User: The target is an HTH arsR-type domain-containing protein: MENYLSARFNALGDATRLAVVERLSGGSQTVSDLAKAHPMVLSAFTKHLGILERAGLITTEKVGRVRICHLNHAAMADLEGWLTDRQALWNRRLHRLERLIQSEKDDLP
The starting binder is an antibody Fv: VH: QVQLVQSGAEVKKPGASVKVSCKGSGYNIASYPMHWVRQAPGQRLEWIGEILAGEDYTKYNQKFKGRVTLTVDISASTAYMELSSLRSEDTAVYYCARLLLGYGDEHAPDIWGQGTLVTVSS VL: DVVMTQSPLSLPVTPGEPASISCRSSQSLLDSDGRSYLNWYLQKPGQSPQLLIYGASNRASGVPDRFSGSGSGTDFTLKISRVEAEDVGVYYCMQSLLAPPTFGQGTKVEIK

Structure prediction before any mutation:
């Protein structure tokens, strides 16, 4: 579980891979359409897709002669959930501090 | 096993066009990019472009854009490179080359055709 | 375009001795995937190019282990531990990261 999160955040920590995920958020795309937007040789570009797929952030399937990339929305939701959990922990710490401050005010004359 | 066999030598006049064929055997031509590269006498290799059949993907060296067209006839397992408006400086050996798919992390073209000499002379 | 510069351009060798060829790129070939997209080819007289090394250091299938590649980023080296007569020809480095892929000038290796 923890290794999956680290791998997924690492896979997103690249400008090329982040751009791919952002484009796939707007709908599935062929490998070729994604590659056209980048100044890389096709084989160099597809290695980035491999990194995203191994991290579980995208899936690919062959439909006829084309390969289509799909965003893994469940994986994206897992990342969002982790971030939300961190915010919840911080909010609980702030709430505890707020109660402490309020209890100090109640003790004043 | 995997082979790329190209069409024979051609002699052309300036202004004409040439279409070089590259027949692949032992693999599915639609699954791997085909590269085209040329070498003028005594000069370094020069990339022309790449095509991935079935995905409507081509990328061309800007030096040749507007004069080169890459196509693939999947049913014939044959890739084509057509170069128009030929000039004497287009005299070269033209190669097709394909990546042999390994599931490794790096790929470079490793299967090359035998080359096709195109001579442009007035 | 990425400029690839080889040295030396001519390398006469004695059979059985080592040889070393240098290649420098005008831009880093190390991509964010941790790989260096530098390849080495040998073109023997009258033949098509033959892949020797891909990804800076990986020998292609069937290439003898006397060939080795090293380097990362912008500076790369091809070494032949003991040159044999069949190793004569022109050696090219090639970058395969950015379009257009580009080749070095070539290093002609010949028996002296």
């Amino acid at each position: 579980m923890e290794n999956y999160l680290s791998a997924r955040f690492n896979a997103l920590g690249d400008a090329t891979r982040l751009a791919v995920v952002e484009r796939l958020s707007g709908g599935s795309q062929t490998v070729s359409d994604l590659a056209k937007a980048h100044p890389m040789v096709l084989s160099a570009f597809t290695k980035h897709l491999g990194i995203l797929e191994r991290a579980g952030l995208i899936t690919t399937e062959k439909v006829g002669r084309v390969r289509i990339c799909h965003l893994n929305h469940a994986a994206m939701a897992d990342l969002e959930g982790w971030l939300t959990d961190r915010q919840a922990l911080w909010n609980r710490r702030l709430h505890r501090l707020e109660r402490l401050i309020q209890s100090e005010k109640d003790d004043l004359p | 096993q995997v082979q790329l066999v190209q069409s024979g030598a051609e002699v052309k006049k300036p202004g004409a066009s040439v279409k070089v064929s590259c027949k692949g055997s032992g693999y599915n031509i639609a699954s791997y990019p085909m590269h085209w590269v040329r070498q003028a006498p005594g000069q370094r290799l020069e990339w022309i472009g790449e095509i991935l059949a079935g995905e409507d993907y081509t990328k061309y060296n800007q030096k040749f854009k507007g004069r080169v067209t890459l196509t693939v006839d999947i049913s014939a397992s044959t890739a084509y490179m057509e170069l128009s408006s030929l000039r004497s400086e287009d005299t070269a050996v033209y190669y097709c080359a394909r990546l042999l798919l390994g599931y490794g992390d790096e790929h470079a073209p490793d299967i090359w055709g035998q080359g096709t000499l195109v001579t442009v002379s007035s | 375009d990425v400029v690839m510069t080889q040295s030396p351009l001519s390398l006469p060798v004695t059979p059985g001795e080592p040889a070393s060829i240098s290649c420098r790129s005008s831009q880093s070939l190390l991509d964010s995937d941790g790989r260096s997209y530098l390849n080495w080819y040998l073109q023997k007289p009258g033949q098509s190019p033959q892949l020797l090394i891909y990804g800076a250091s990986n020998r292609a299938s069937g290439v003898p282990d006397r060939f080795s590649g090293s380097g990362s980023g912008t500076d790369f080296t091809l070494k032949i531990s003991r040159v044999e007569a069949e190793d004569v020809g022109v050696y090219y480095c090639m970058q395969s990261l950015l379009a257009p892929p580009t080749f070095g000038q070539g290093t002609k290796v010949e028996i002296k």
Where do they meet?

Reply: All structures and binding outcomes here are computed, not measured. Numbering runs sequentially along each chain. The Fv covers the target's H38 to V41 loop and the flanking helices. Heavy-chain CDR-H2 lies against target S32, A35, K36 and L42, light-chain CDR-L3 follows the loop, and light-chain CDR-L1 reaches target D14, A44, K47 and H48.

User: The first mutant pairs light-chain D33S and A99D. The aspartate grazes target K47, H48 and I51, and the alanine shares a backbone hydrogen bond with target P39. In which direction does the pair push binding?

Reply: Sharply downward, by prediction, so the starting design remains the parent sequence. No reliable pose emerges. Placing a charge beside the largely nonpolar loop may be costly, but either mutation could be responsible.

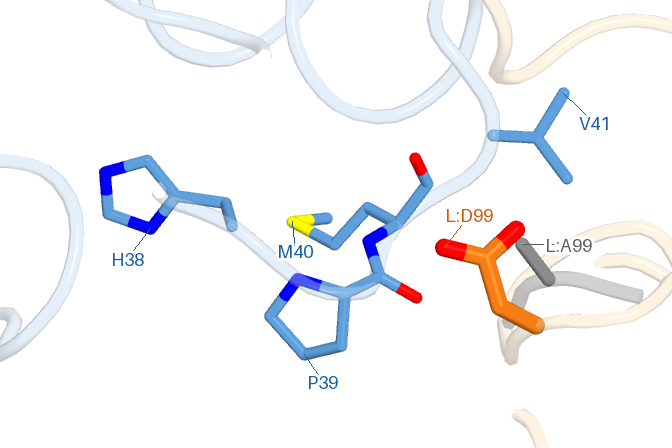
Light-chain A99D, overlaid on the parent's pose near target H38 to V41, with the old side chain gray, the new orange and the target blue. Each close-up shows one of several predicted models, with close polar atoms joined by dashes; the description keeps to bonds found in a majority of the models.

User: Heavy-chain L52 rests on target L42, while heavy-chain E55 hydrogen-bonds to target S32 and touches V66. What is the expected affinity change for L52H with E55L?

Reply: An increase, and this becomes the parent sequence. The histidine still meets target L42, the new leucine lies against target V31 and R67, and the heavy-chain D56 backbone now bonds to target S32. Leucine plausibly suits the valine and the arginine's hydrocarbon stem, though its contribution isn't isolated.

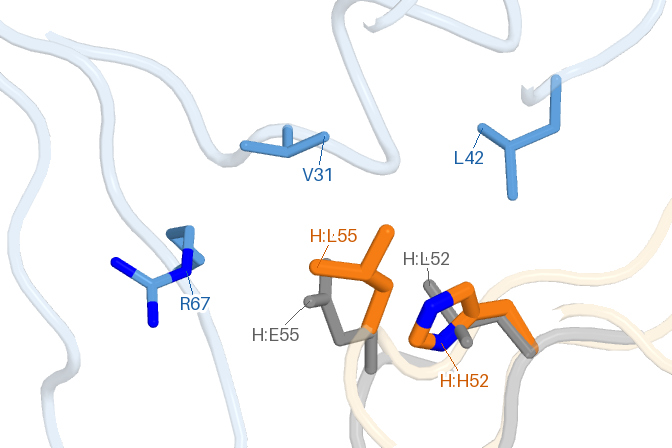
Heavy-chain E55L and L52H near target V31, L42 and R67, with the old binder overlaid on the new pose.

User: Heavy-chain Y57 spans target S32, A35, K36 and L42, and light-chain L98 skims target P39 to V41. Should Y57H with L98I be considered a gain-of-binding mutant?

Reply: No, it is predicted to lose binding. The histidine hydrogen-bonds to target S32 and keeps L42 but gives up A35 and K36, while the isoleucine stays peripheral. The smaller ring probably covers too little of the helix.

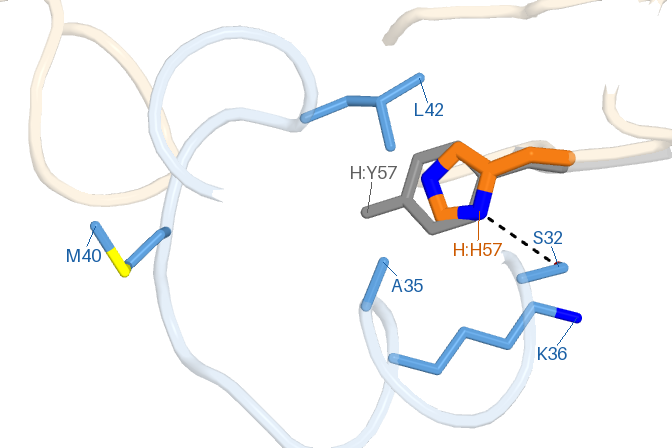
Heavy-chain Y57H among target S32, A35, K36 and L42.

User: In which direction do heavy-chain H52V and Y57E push binding? They replace the histidine on target L42 and that same tyrosine.

Reply: Steeply downward in the prediction, with no dependable pose to inspect. Removing both rings likely strips away packing around target L42.

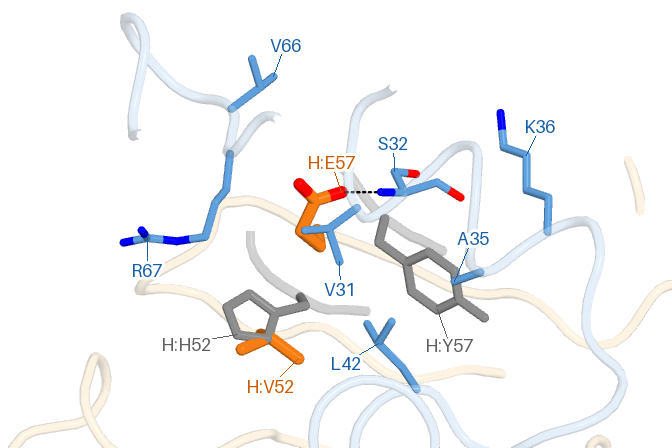
Heavy-chain Y57E and H52V beside target S32, A35, K36 and L42.

User: Light-chain P101 sits against target V41. What is the expected affinity change for P101I?

Reply: An increase, so it enters the parent sequence. Isoleucine keeps the contact, and light-chain L98 settles onto target P39 and M40, although heavy-chain L101 eases off target V41. The branched hydrocarbon may seat CDR-L3 better along the nonpolar loop.

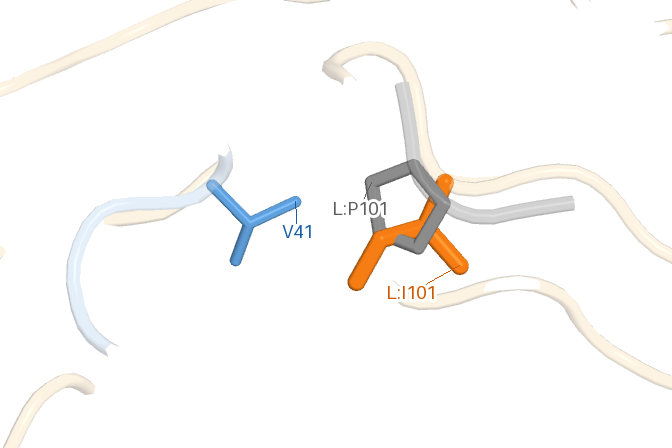
Light-chain P101I next to target V41.

User: Heavy-chain K59 hydrogen-bonds to the target backbone at A35, H38 and M40, and light-chain S32 to target D14. Should heavy-chain K59F with light-chain S32K count as a gain of binding?

Reply: No, a large loss is predicted. Phenylalanine finds no stable contact, the new lysine touches target D14 without a hydrogen bond, and light-chain L98 loses its packing. Phenylalanine cannot donate to backbone carbonyls, a likely cost, though both positions lose bonds.

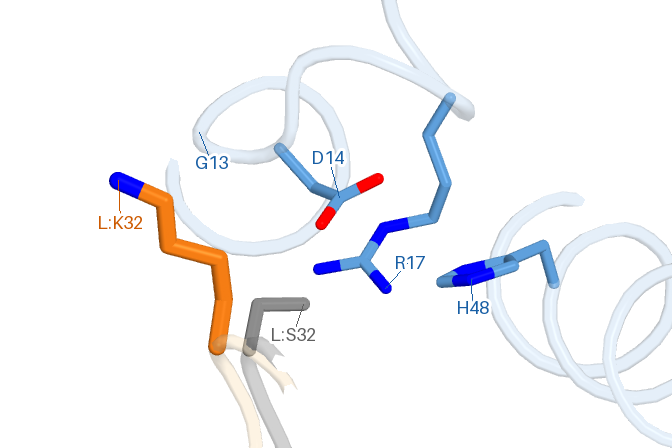
Light-chain S32K near target D14, R17 and H48.

User: Heavy-chain P33 brushes target L42, and light-chain L97 pairs backbones with target V41. Which way do P33I and L97W push binding?

Reply: Downward, as modelled. Isoleucine contacts target L42 and S43, while tryptophan keeps the backbone bond and adds target M40 and A44. These extra contacts don't explain the decline.

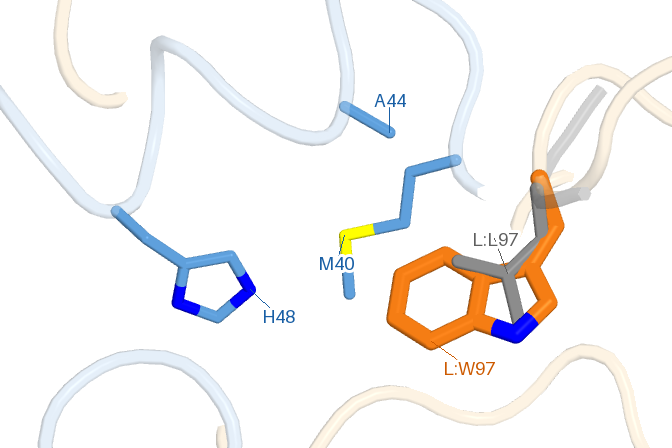
Light-chain L97W beside target M40, A44 and H48.

User: Heavy-chain G54 is just within reach of target R65, and light-chain Y37 hydrogen-bonds to target K47. What is the expected affinity change for G54L with Y37G?

Reply: A decrease. The leucine remains marginal and the new glycine makes no lasting contact. Light-chain D31 and S32 also lose their hydrogen bonds to target H48 and D14, suggesting that the tyrosine helps position CDR-L1.

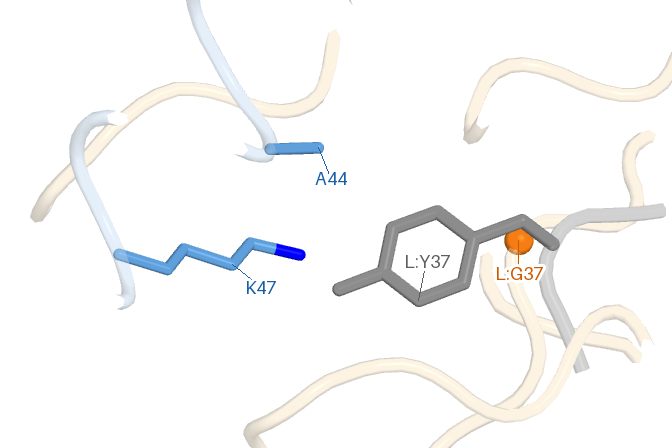
Light-chain Y37G by target A44 and K47.

User: Light-chain S96 lightly touches target V41 and A44, and light-chain I101 leans on that valine. Is S96R with I101L a gain-of-binding mutant?

Reply: No, predicted binding is about neutral, and the parent sequence stands. Arginine hydrogen-bonds to target S43, and leucine maintains the packing on target V41. Both may be tolerated, or their effects may cancel.

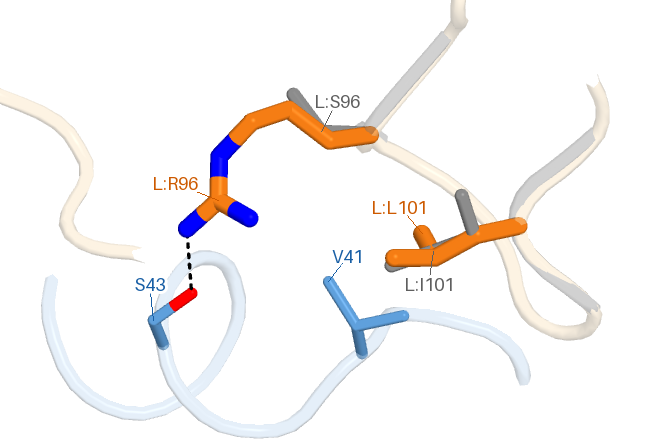
Light-chain S96R and I101L with target V41 and S43.

User: In which direction do light-chain R35D and S96G push binding? The arginine has no consistent target partner, and the serine only grazes target V41 and A44.

Reply: Upward, by prediction, and both join the parent sequence. The new aspartate forms a salt bridge with target K47, while glycine stays at the fringe. Light-chain D33 gains a bridge to target R17 but nears the like-charged D14, and light-chain D31 leaves target D14 and H48. Swapping positive for negative near target K47 probably helps, though glycine may contribute.

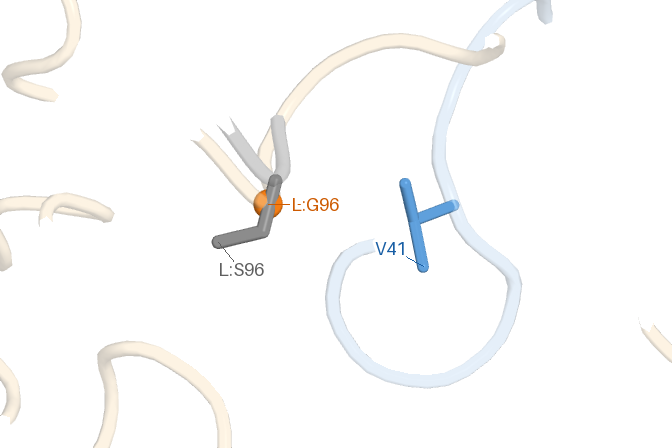
Light-chain S96G near target V41.

User: Heavy-chain H35 skims target V41, and heavy-chain E50 both touches target L42 and hydrogen-bonds to its backbone. What is the expected affinity change for H35L with E50L?

Reply: A large decrease, and the complex has no trustworthy pose. A leucine side chain cannot accept that hydrogen bond, so a polar backbone group on the target may be left unpaired.

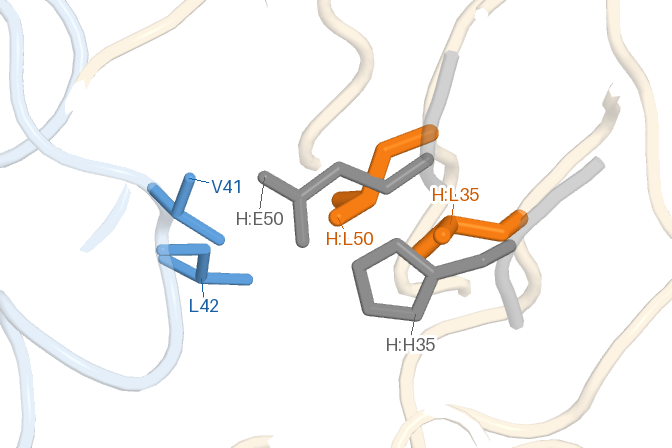
Heavy-chain E50L and H35L beside target V41 and L42.

User: Heavy-chain P33 makes glancing contact with target L42 and S43, as light-chain G96 does with target V41 and A44. Should P33L with G96I be considered a gain of binding?

Reply: No, computed binding falls. Leucine meets target L42 and isoleucine meets target V41, but heavy-chain Y103 loses its packing against target K47. Both mutants replacing this proline fare worse, so it may shape CDR-H1, though neither tests it alone.

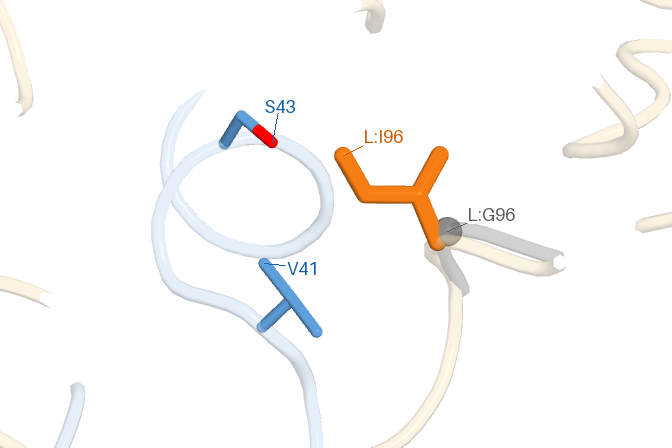
Light-chain G96I near target V41 and S43.

User: Light-chain I101 still rests on target V41. In which direction does I101Y push binding?

Reply: Far downward, as predicted. Tyrosine also touches target V41, so contacts alone don't account for it. With isoleucine beating proline and leucine apparently tolerated, the space probably fits a medium aliphatic group better than a long aromatic one.

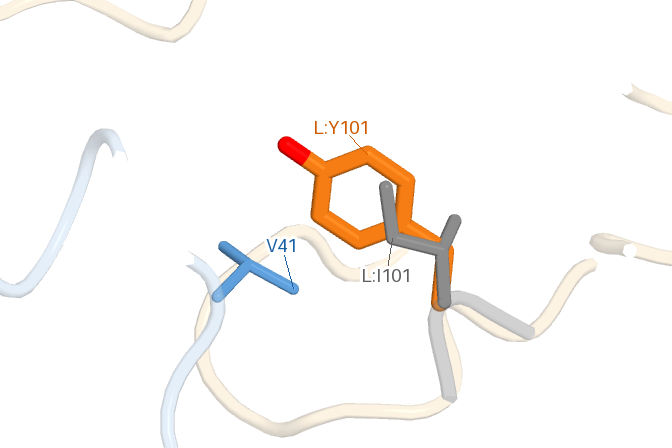
Light-chain I101Y next to target V41.

User: Heavy-chain Y57 covers target S32, A35, K36 and L42, and light-chain D33 bridges to target R17 and K47 close to D14. What is the expected affinity change for Y57R with D33E?

Reply: A large decrease, with no convincing pose. Arginine might be repelled by target K36, and the longer glutamate might misalign the salt bridges.

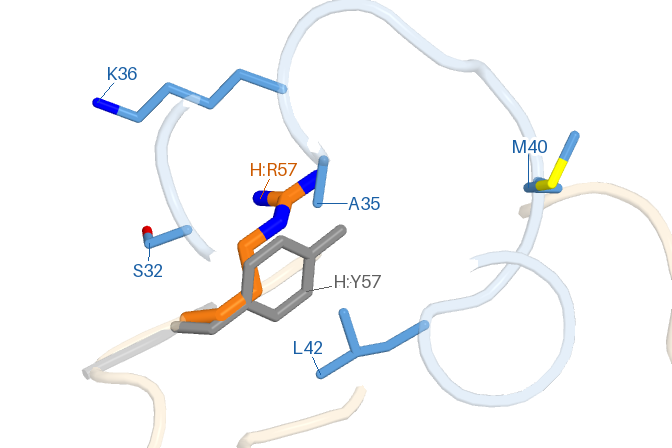
Heavy-chain Y57R among target S32, A35, K36 and L42.

User: Heavy-chain Y103 lies against target S43 and K47. Should Y103F be considered a gain-of-binding mutant?

Reply: No, modelled binding is essentially neutral, so tyrosine stays. Phenylalanine only brushes target K47, which suggests the hydroxyl and the closer packing add little.

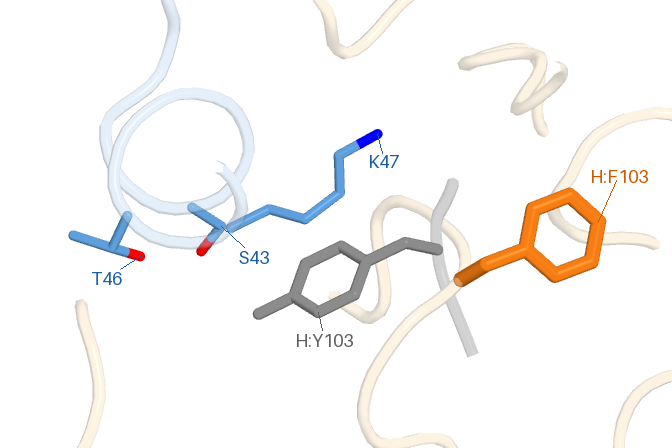
Heavy-chain Y103F by target S43, T46 and K47.

User: Heavy-chain G54 grazes target R65, and heavy-chain L101 grazes target V41 and S43. Which way do G54Y and L101I push binding?

Reply: Nowhere; predicted binding roughly stays put, and neither is kept. Both replacements make the same faint contacts, probably too loose for side-chain shape to matter much.

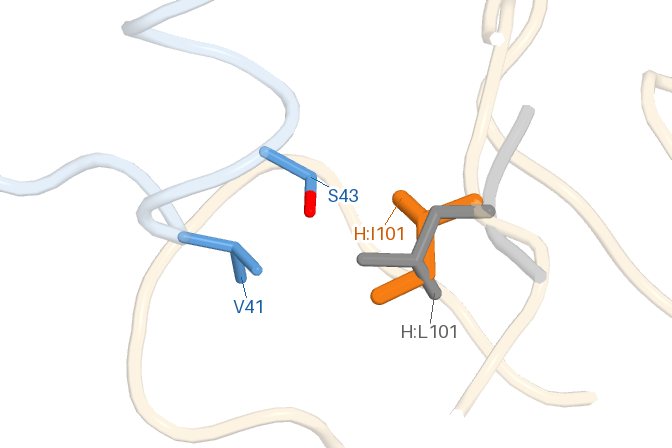
Heavy-chain L101I near target V41 and S43.

User: Which design ranks highest overall?

Reply: The one carrying heavy-chain L52H and E55L with light-chain R35D, S96G and P101I. It has a confidently modelled interface and is predicted to bind far better than the start.

Its sequence is: VH: QVQLVQSGAEVKKPGASVKVSCKGSGYNIASYPMHWVRQAPGQRLEWIGEIHAGLDYTKYNQKFKGRVTLTVDISASTAYMELSSLRSEDTAVYYCARLLLGYGDEHAPDIWGQGTLVTVSS VL: DVVMTQSPLSLPVTPGEPASISCRSSQSLLDSDGDSYLNWYLQKPGQSPQLLIYGASNRASGVPDRFSGSGSGTDFTLKISRVEAEDVGVYYCMQGLLAPITFGQGTKVEIK

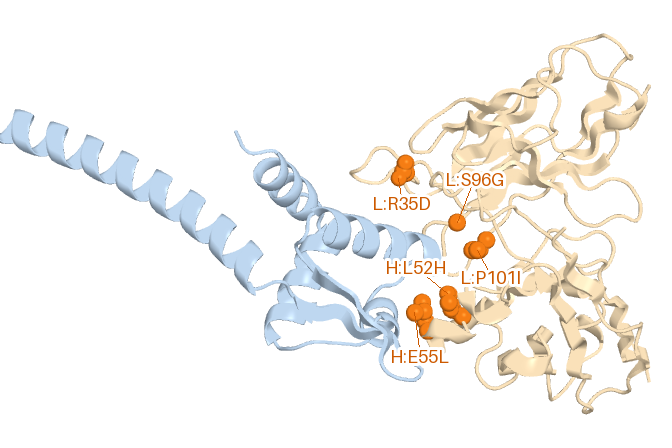
The whole final complex, with the target pale blue, the binder pale orange and side chains that differ from the start as orange spheres.

User: What does this target want from a binder?

Reply: The predictions favor fitted packing around the target's loop and adjoining helices. That means medium aliphatic side chains at light-chain 101 for target V41 and heavy-chain 55 for target V31 and R67. Heavy-chain H52 sits on target L42, and heavy-chain Y57 supplies a broad ring across target S32, A35 and K36.

They also favor polar partners for the target's backbone, namely the heavy-chain E50 and K59 side chains and the light-chain L97 and A99 backbone. Around target K47 they favor acidic light-chain D31, D33 and D35 alongside light-chain Y37, with light-chain S32 bonding to target D14.

They argue against tyrosine at light-chain 101. Less certainly, since these changes come in pairs, they disfavor hydrophobic replacements for heavy-chain E50 or K59, a negative charge at light-chain 99, and the loss of heavy-chain P33, heavy-chain Y57 or light-chain Y37. Added bulk can create more contacts here and still lower predicted binding.